The target is a thioredoxin domain-containing protein from Pseudomonadota.

Target sequence: MRLSLFLALLLGLATVGPAKADPLPFERGSWAKLSAAHAGQPTVIHFWGLTCAPCLVEMPQWAALKKARPDMRLVLVAADPVPQDPERLDATLARFGLDKAESWSFTDRFYERLRYEIDPAWAGELPRTVMIDRDGKATVLPGVADLAQVRQWLDAQSKSH

Starting binder: DEDEGLTEEEREKKVEKTERKAKKAIARWKRTKGKDEKESDKAELEVQKYVRKLDRLDPGNGKRNPKIFKLLEDV

The predicted pose of the binder on its target:
Amino acid sequence: MRLSLFLALLLGLATVGPAKADPLPFERGSWAKLSAAHAGQPTVIHFWGLTCAPCLVEMPQWAALKKARPDMRLVLVAADPVPQDPERLDATLARFGLDKAESWSFTDRFYERLRYEIDPAWAGELPRTVMIDRDGKATVLPGVADLAQVRQWLDAQSKSH
Amino acid sequence: DEDEGLTEEEREKKVEKTERKAKKAIARWKRTKGKDEKESDKAELEVQKYVRKLDRLDPGNGKRNPKIFKLLEDV
């Protein structure tokens, strides 16, 4: 004779801050950590920035490629010379449908040191794509990437295991 | 930009001068890091300033900037 009231249990799990997957801070030493975390697996590392208009123009093509190739291990690194607001970076990737990719942003005040650690010959031009195969061999595509080259590289990685 | 319009000879002289300043600032940074954080922070900002100037004068073509960045590996 009292069959009421057990609705209170479902409400305890709605713990949500905004789902901000803030970019991982890219600092001195981060390149080695990122490289080590992906060692043995073909990885596409794409450097972009909020201050880089060609980067933003090409983002829909990257999103389309990731959708067509869900197996692509895509890492996005925001490499603006001046650190950007992580909420703006995350919102930008979310707008392009890339918010589920692993994301880093330059946060170290010594921008030139970060560039050097990645590649001493790189002068900071964006966009830039670094494709690292399972043996750790890097192929660099400077500037706006021809995504047919990225597809071809991905196909080669599938065949050469 | 005050470095625009330099002759090649003028640019090379500025590169050499800036490299010497960068090396001195790096040496001060190494000496103070972990011991005097205020002086270490000041030295690092000077290193950043001179490295950034080298980028403008001789942008990452491998001949001089790699030497400066190699010195930074020890800090």

All structures and outcomes described here are computed predictions, and none has been measured.

## Design 1: positions 47 and 62

The starting binder receives threonine in place of Val47 (helix 2), which lies against target Phe110, and alanine in place of Gly62 (helix 3), which makes no stable contact. Predicted binding is greatly improved, and this design becomes the template, the best so far and the basis for further swaps. The binder repositions: Thr47 stays on Phe110, Ala62 grazes target Ala121, and binder Val51 reaches target Tyr116. Alanine may steady the helix, but the swaps are not separated here.

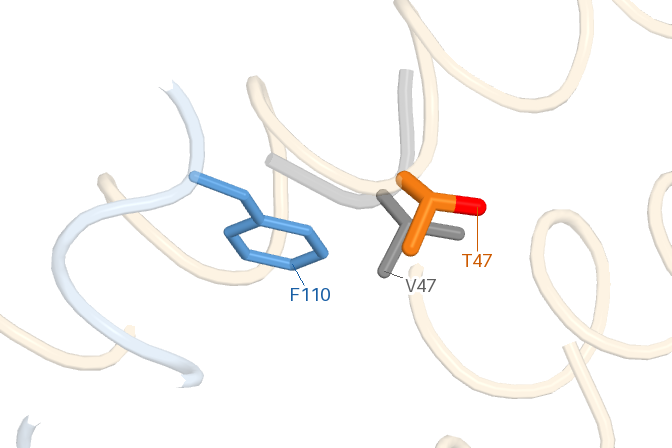
Threonine in place of Val47 beside Phe110, with old side chains gray, new ones orange and target residues blue. Here and below, any dashes link polar atoms that lie close in one sampled model; the description keeps to bonds found in a majority of the models.

## Design 2: positions 48 and 73

Alanine goes in place of both Gln48, which touches target Phe110, and Glu73, whose backbone hydrogen-bonds to target Arg28. The design ranks far worse. Ala48 still meets Phe110, but Ala73 only brushes target Arg113 as the binder moves. Either shortened side chain could be responsible.

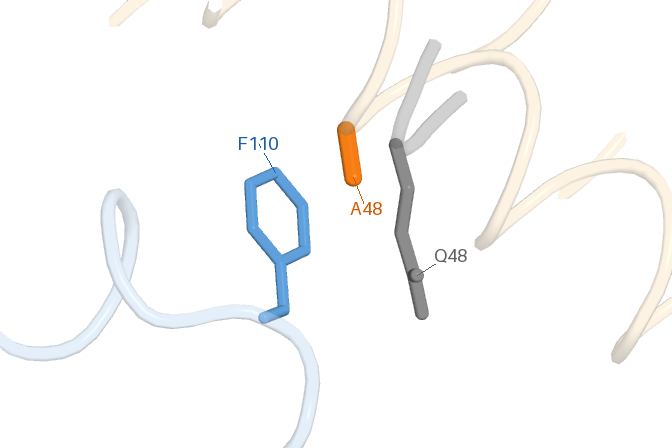
Alanine in place of Gln48, with target Phe110.

## Design 3: position 69

Helix 3 takes leucine in place of Phe69, whose ring rests on target Tyr116 and Glu117. The result is far inferior by the score. In an altered pose, Leu69 contacts Tyr116 and target Pro120. This surface probably suits a broad, flat ring better than a branched chain.

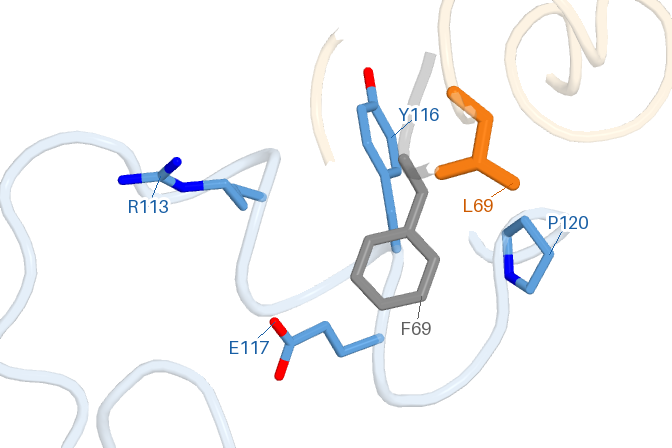
Leucine in place of Phe69, with target Arg113, Tyr116, Glu117 and Pro120.

## Design 4: positions 73 and 74

This design has isoleucine in place of Glu73 and arginine in place of Asp74, which respectively hydrogen-bond to and skim target Arg28. Predicted binding is reduced. The binder shifts, and neither new residue engages Arg28. Trading acidic residues for a nonpolar and a basic one may weaken attraction to that arginine.

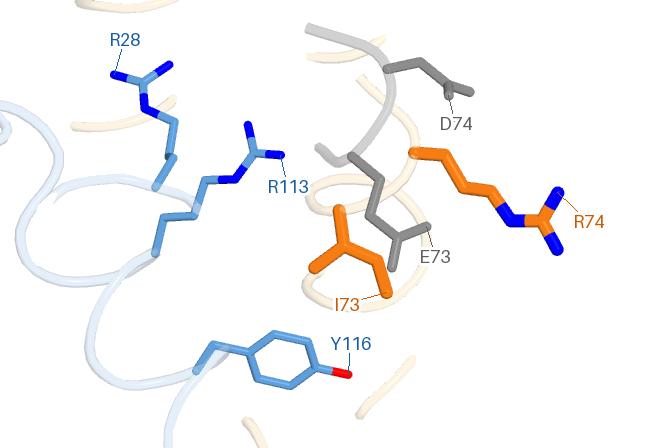
Isoleucine and arginine in place of Glu73 and Asp74, with target Arg28, Arg113 and Tyr116.

## Design 5: positions 55 and 73

The swaps are methionine in place of Asp55, which forms a salt bridge with target Arg115 beside target Glu112, and aspartate in place of Glu73, near target Arg28. The design ranks far below the template. No reliable binding arrangement emerges. Methionine cannot form the salt bridge, a plausible cause, though Asp73 may contribute.

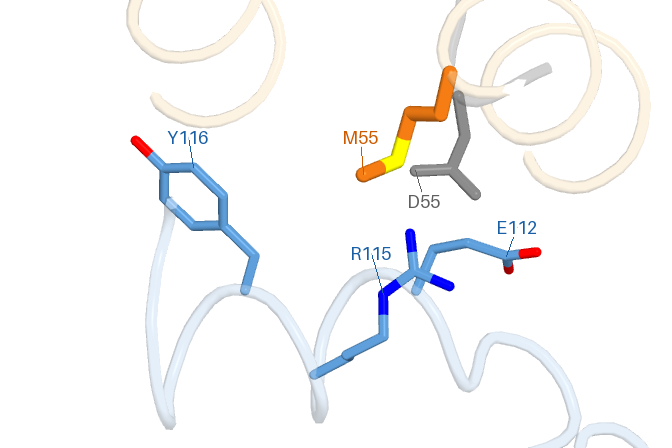
Methionine in place of Asp55, with target Glu112, Arg115 and Tyr116.

## Design 6: position 72

Helix 3 carries arginine in place of Leu72, which nestles against target Phe110 and Arg113 and hydrogen-bonds through its backbone to target Arg28. Predicted binding is sharply reduced. The binder's placement becomes uncertain, probably because a positive charge replaces nonpolar packing near the target's arginines.

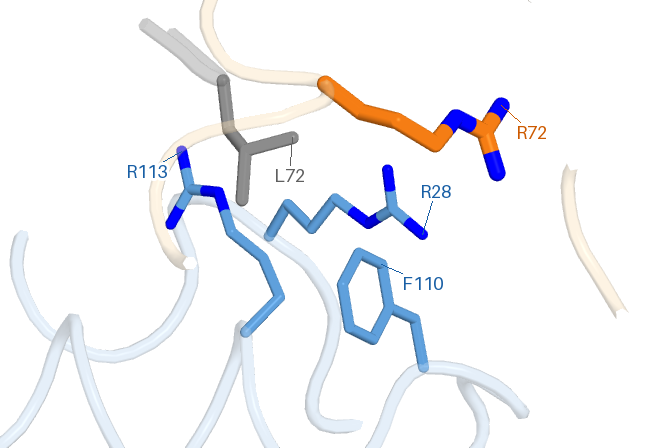
Arginine in place of Leu72, with target Arg28, Phe110 and Arg113.

## Design 7: positions 68 and 72

Methionine in place of Ile68, a neighbor of target Tyr116, accompanies glutamine in place of Leu72, which covers target Phe110 and Arg113. By the score, the pair is much inferior. Again the pose is unresolved. A polar residue at 72 may be unsuitable even without charge, but Met68 could share the blame.

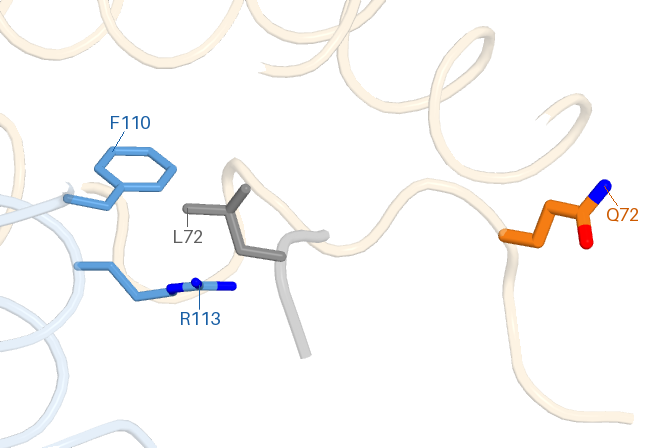
Glutamine in place of Leu72, overlaid on the template's pose, with target Phe110 and Arg113.

## Design 8: positions 51 and 73

Here isoleucine stands in place of Val51, which sits among target Phe110, Glu112 and Tyr116, and arginine in place of Glu73, bonded to target Arg28. The design ranks much worse. Both positions keep their contacts, but binder Arg52 loses its hydrogen bond to the backbone of target Arg109. Crowding at 51 or charge repulsion at 73 could explain the drop.

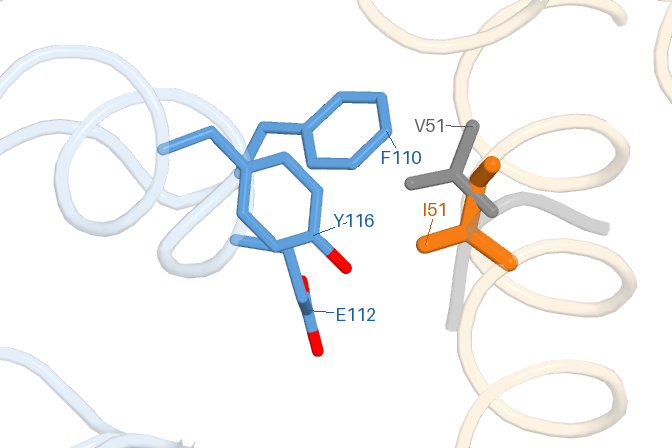
Isoleucine in place of Val51, with target Phe110, Glu112 and Tyr116.

## Design 9: position 55

The only swap is serine in place of Asp55, the salt-bridge partner of target Arg115. Predicted binding is greatly reduced. Ser55 hydrogen-bonds to Arg115, while binder Val51 and Asn65 lose their packing against target Tyr116. The charge pair appears to outweigh any repulsion from nearby target Glu112, consistent with design 5.

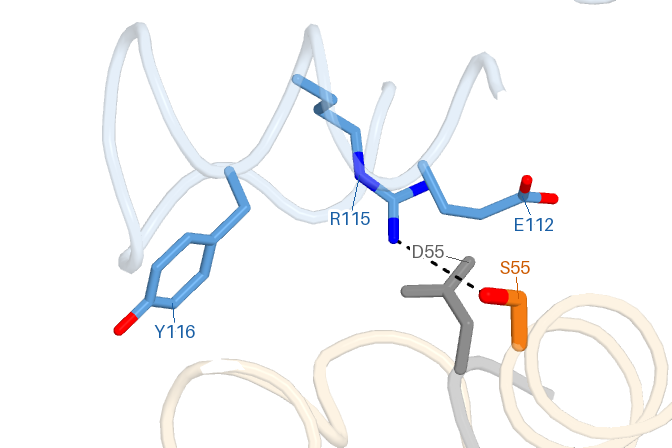
Serine in place of Asp55, with target Glu112, Arg115 and Tyr116.

## Design 10: position 68

This design puts leucine in place of Ile68, which leans on target Tyr116. It is inferior by the score. Leu68 finds no lasting contact, and the binder settles differently. Since the residues are isomers, the position of the branch probably matters.

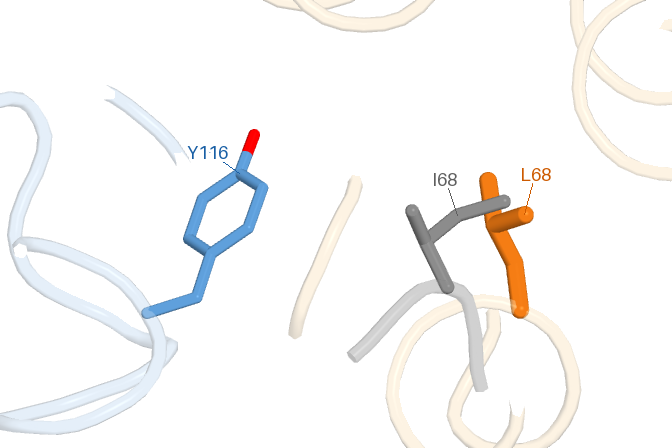
Leucine in place of Ile68, with target Tyr116.

## Design 11: position 72

Tyrosine is tried in place of Leu72, against target Phe110 and Arg113. The design ranks worse. Tyr72 keeps both partners, but binder Ile68 parts from target Tyr116. The ring seems to preserve local packing while being too bulky for the surrounding fit.

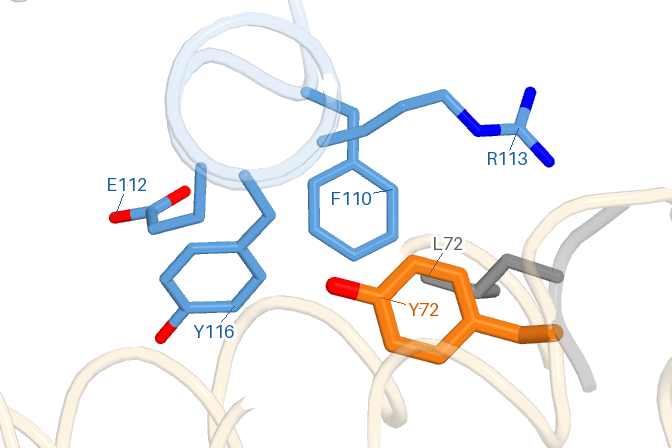
Tyrosine in place of Leu72, with target Phe110, Glu112, Arg113 and Tyr116.

## Design 12: position 66

Helix 3 receives alanine in place of Pro66, which touches target Pro120. The design is superior by the score and becomes the template. Ala66 keeps that contact, binder Ala62 also reaches Pro120, and binder Phe69 gains target Arg113. Removing proline may let the helix sit more snugly.

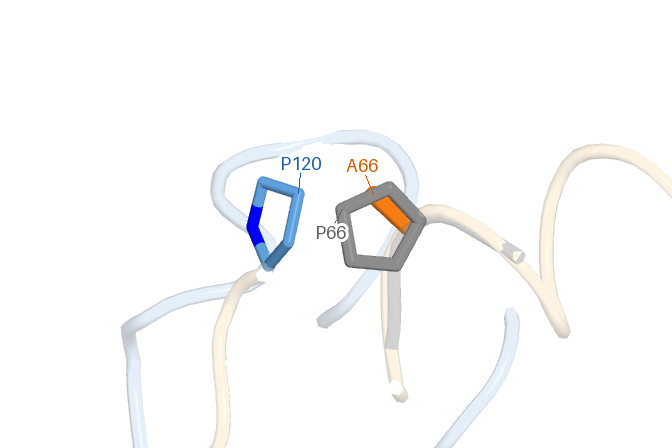
Alanine in place of Pro66, with target Pro120.

## Design 13: positions 51 and 52

Isoleucine in place of Val51, amid target Phe110, Glu112 and Tyr116, joins histidine in place of Arg52, which forms a salt bridge with Glu112 and bonds to the backbone of target Arg109. Predicted binding is strongly reduced. Ile51 misses Tyr116, and His52 makes only a hydrogen bond to Glu112. The lost salt bridge and the bulkier residue at 51 are both plausible causes.

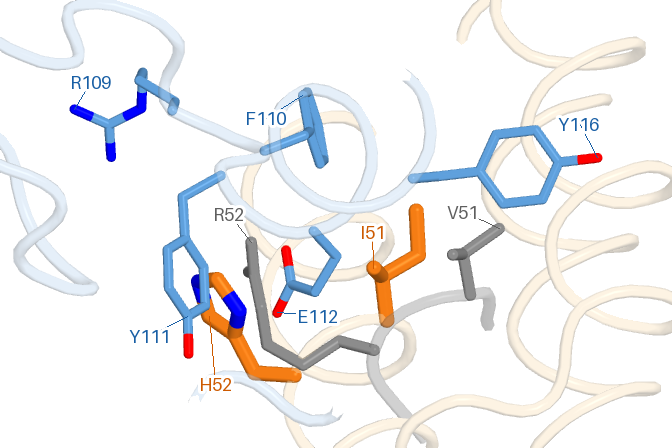
Isoleucine and histidine in place of Val51 and Arg52, with target Arg109, Phe110, Tyr111, Glu112 and Tyr116.

## Design 14: positions 33 and 69

The swaps are arginine in place of Lys33, a loop residue near the like-charged target Arg28, and tyrosine in place of Phe69, which spans target Arg113, Tyr116 and Glu117. The ranking is about level, and the template stays. Arg33 has no persistent contact, while Tyr69 retains the same partners, supporting a preference for an aromatic ring.

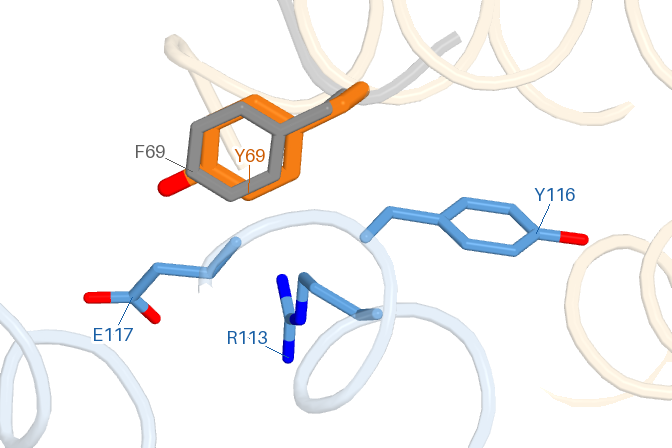
Tyrosine in place of Phe69, with target Arg113, Tyr116 and Glu117.

## Design 15: positions 47 and 73

Valine returns in place of Thr47, beside target Phe110, with glutamine in place of Glu73, bonded to target Arg28. Predicted binding is essentially unchanged, so neither swap is kept. Both contacts persist. Position 73 apparently needs no negative charge, and the tolerated reversal at 47 suggests, without isolating it, that Ala62 drove the gain in design 1.

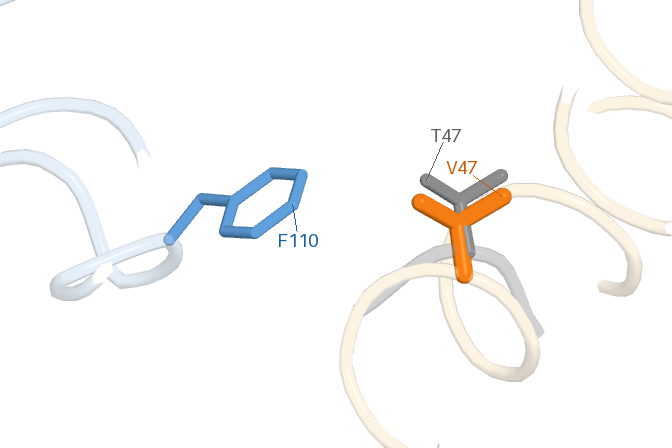
Valine in place of Thr47, with target Phe110.

## Design 16: positions 73 and 75

Glutamine in place of Glu73 is paired with isoleucine in place of Val75, and both original residues hydrogen-bond to target Arg28 through their backbones. The design is comparable by the score, and the template is retained. Gln73 keeps its bond while Ile75 only brushes Arg28, so the terminal bond seems dispensable.

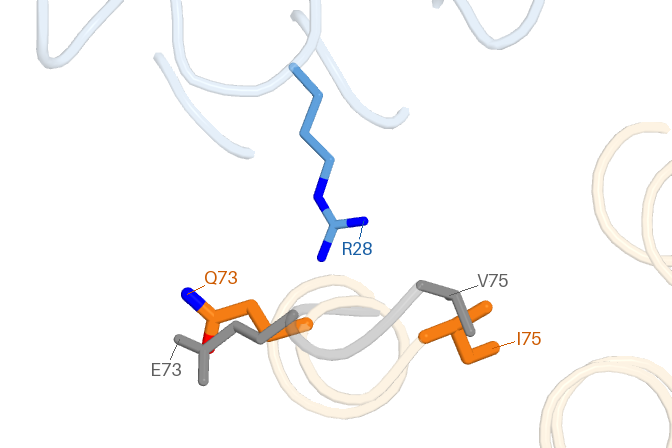
Glutamine and isoleucine in place of Glu73 and Val75, with target Arg28.

## What the predictions favor

Design 12, carrying Thr47, Ala62 and Ala66, is the best overall. It ranks far better than the starting binder, and its interface is predicted with confidence.

Final binder: DEDEGLTEEEREKKVEKTERKAKKAIARWKRTKGKDEKESDKAELETQKYVRKLDRLDPGNAKRNAKIFKLLEDV

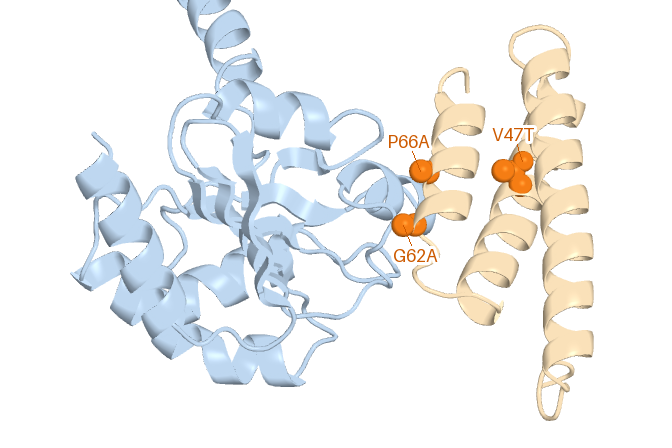
The final complex, with the target pale blue, the binder pale orange and side chains that differ from the start as orange spheres.

The predictions favor closely fitted nonpolar side chains around target Phe110, Arg113 and Tyr116: binder Val51, Ile68, Leu72 and an aromatic ring at 69. Alongside them, binder Asp55 pairs with target Arg115, and binder Arg52 with target Glu112. Near target Pro120, alanines at binder positions 62 and 66 are preferred, flanking Asn65, which hydrogen-bonds to Tyr116 and the Pro120 backbone. Binder position 47 accepts threonine or valine, and 73 accepts glutamate or glutamine.

The predictions argue against serine at 55, leucine at 68 or 69, proline at 66, and arginine or tyrosine at 72. Alanine at 48, isoleucine at 51, histidine at 52, methionine at 55 or 68, glutamine at 72, arginine at 74 and the other residues tried at 73 also warrant caution, although each fared poorly only in combination with another swap.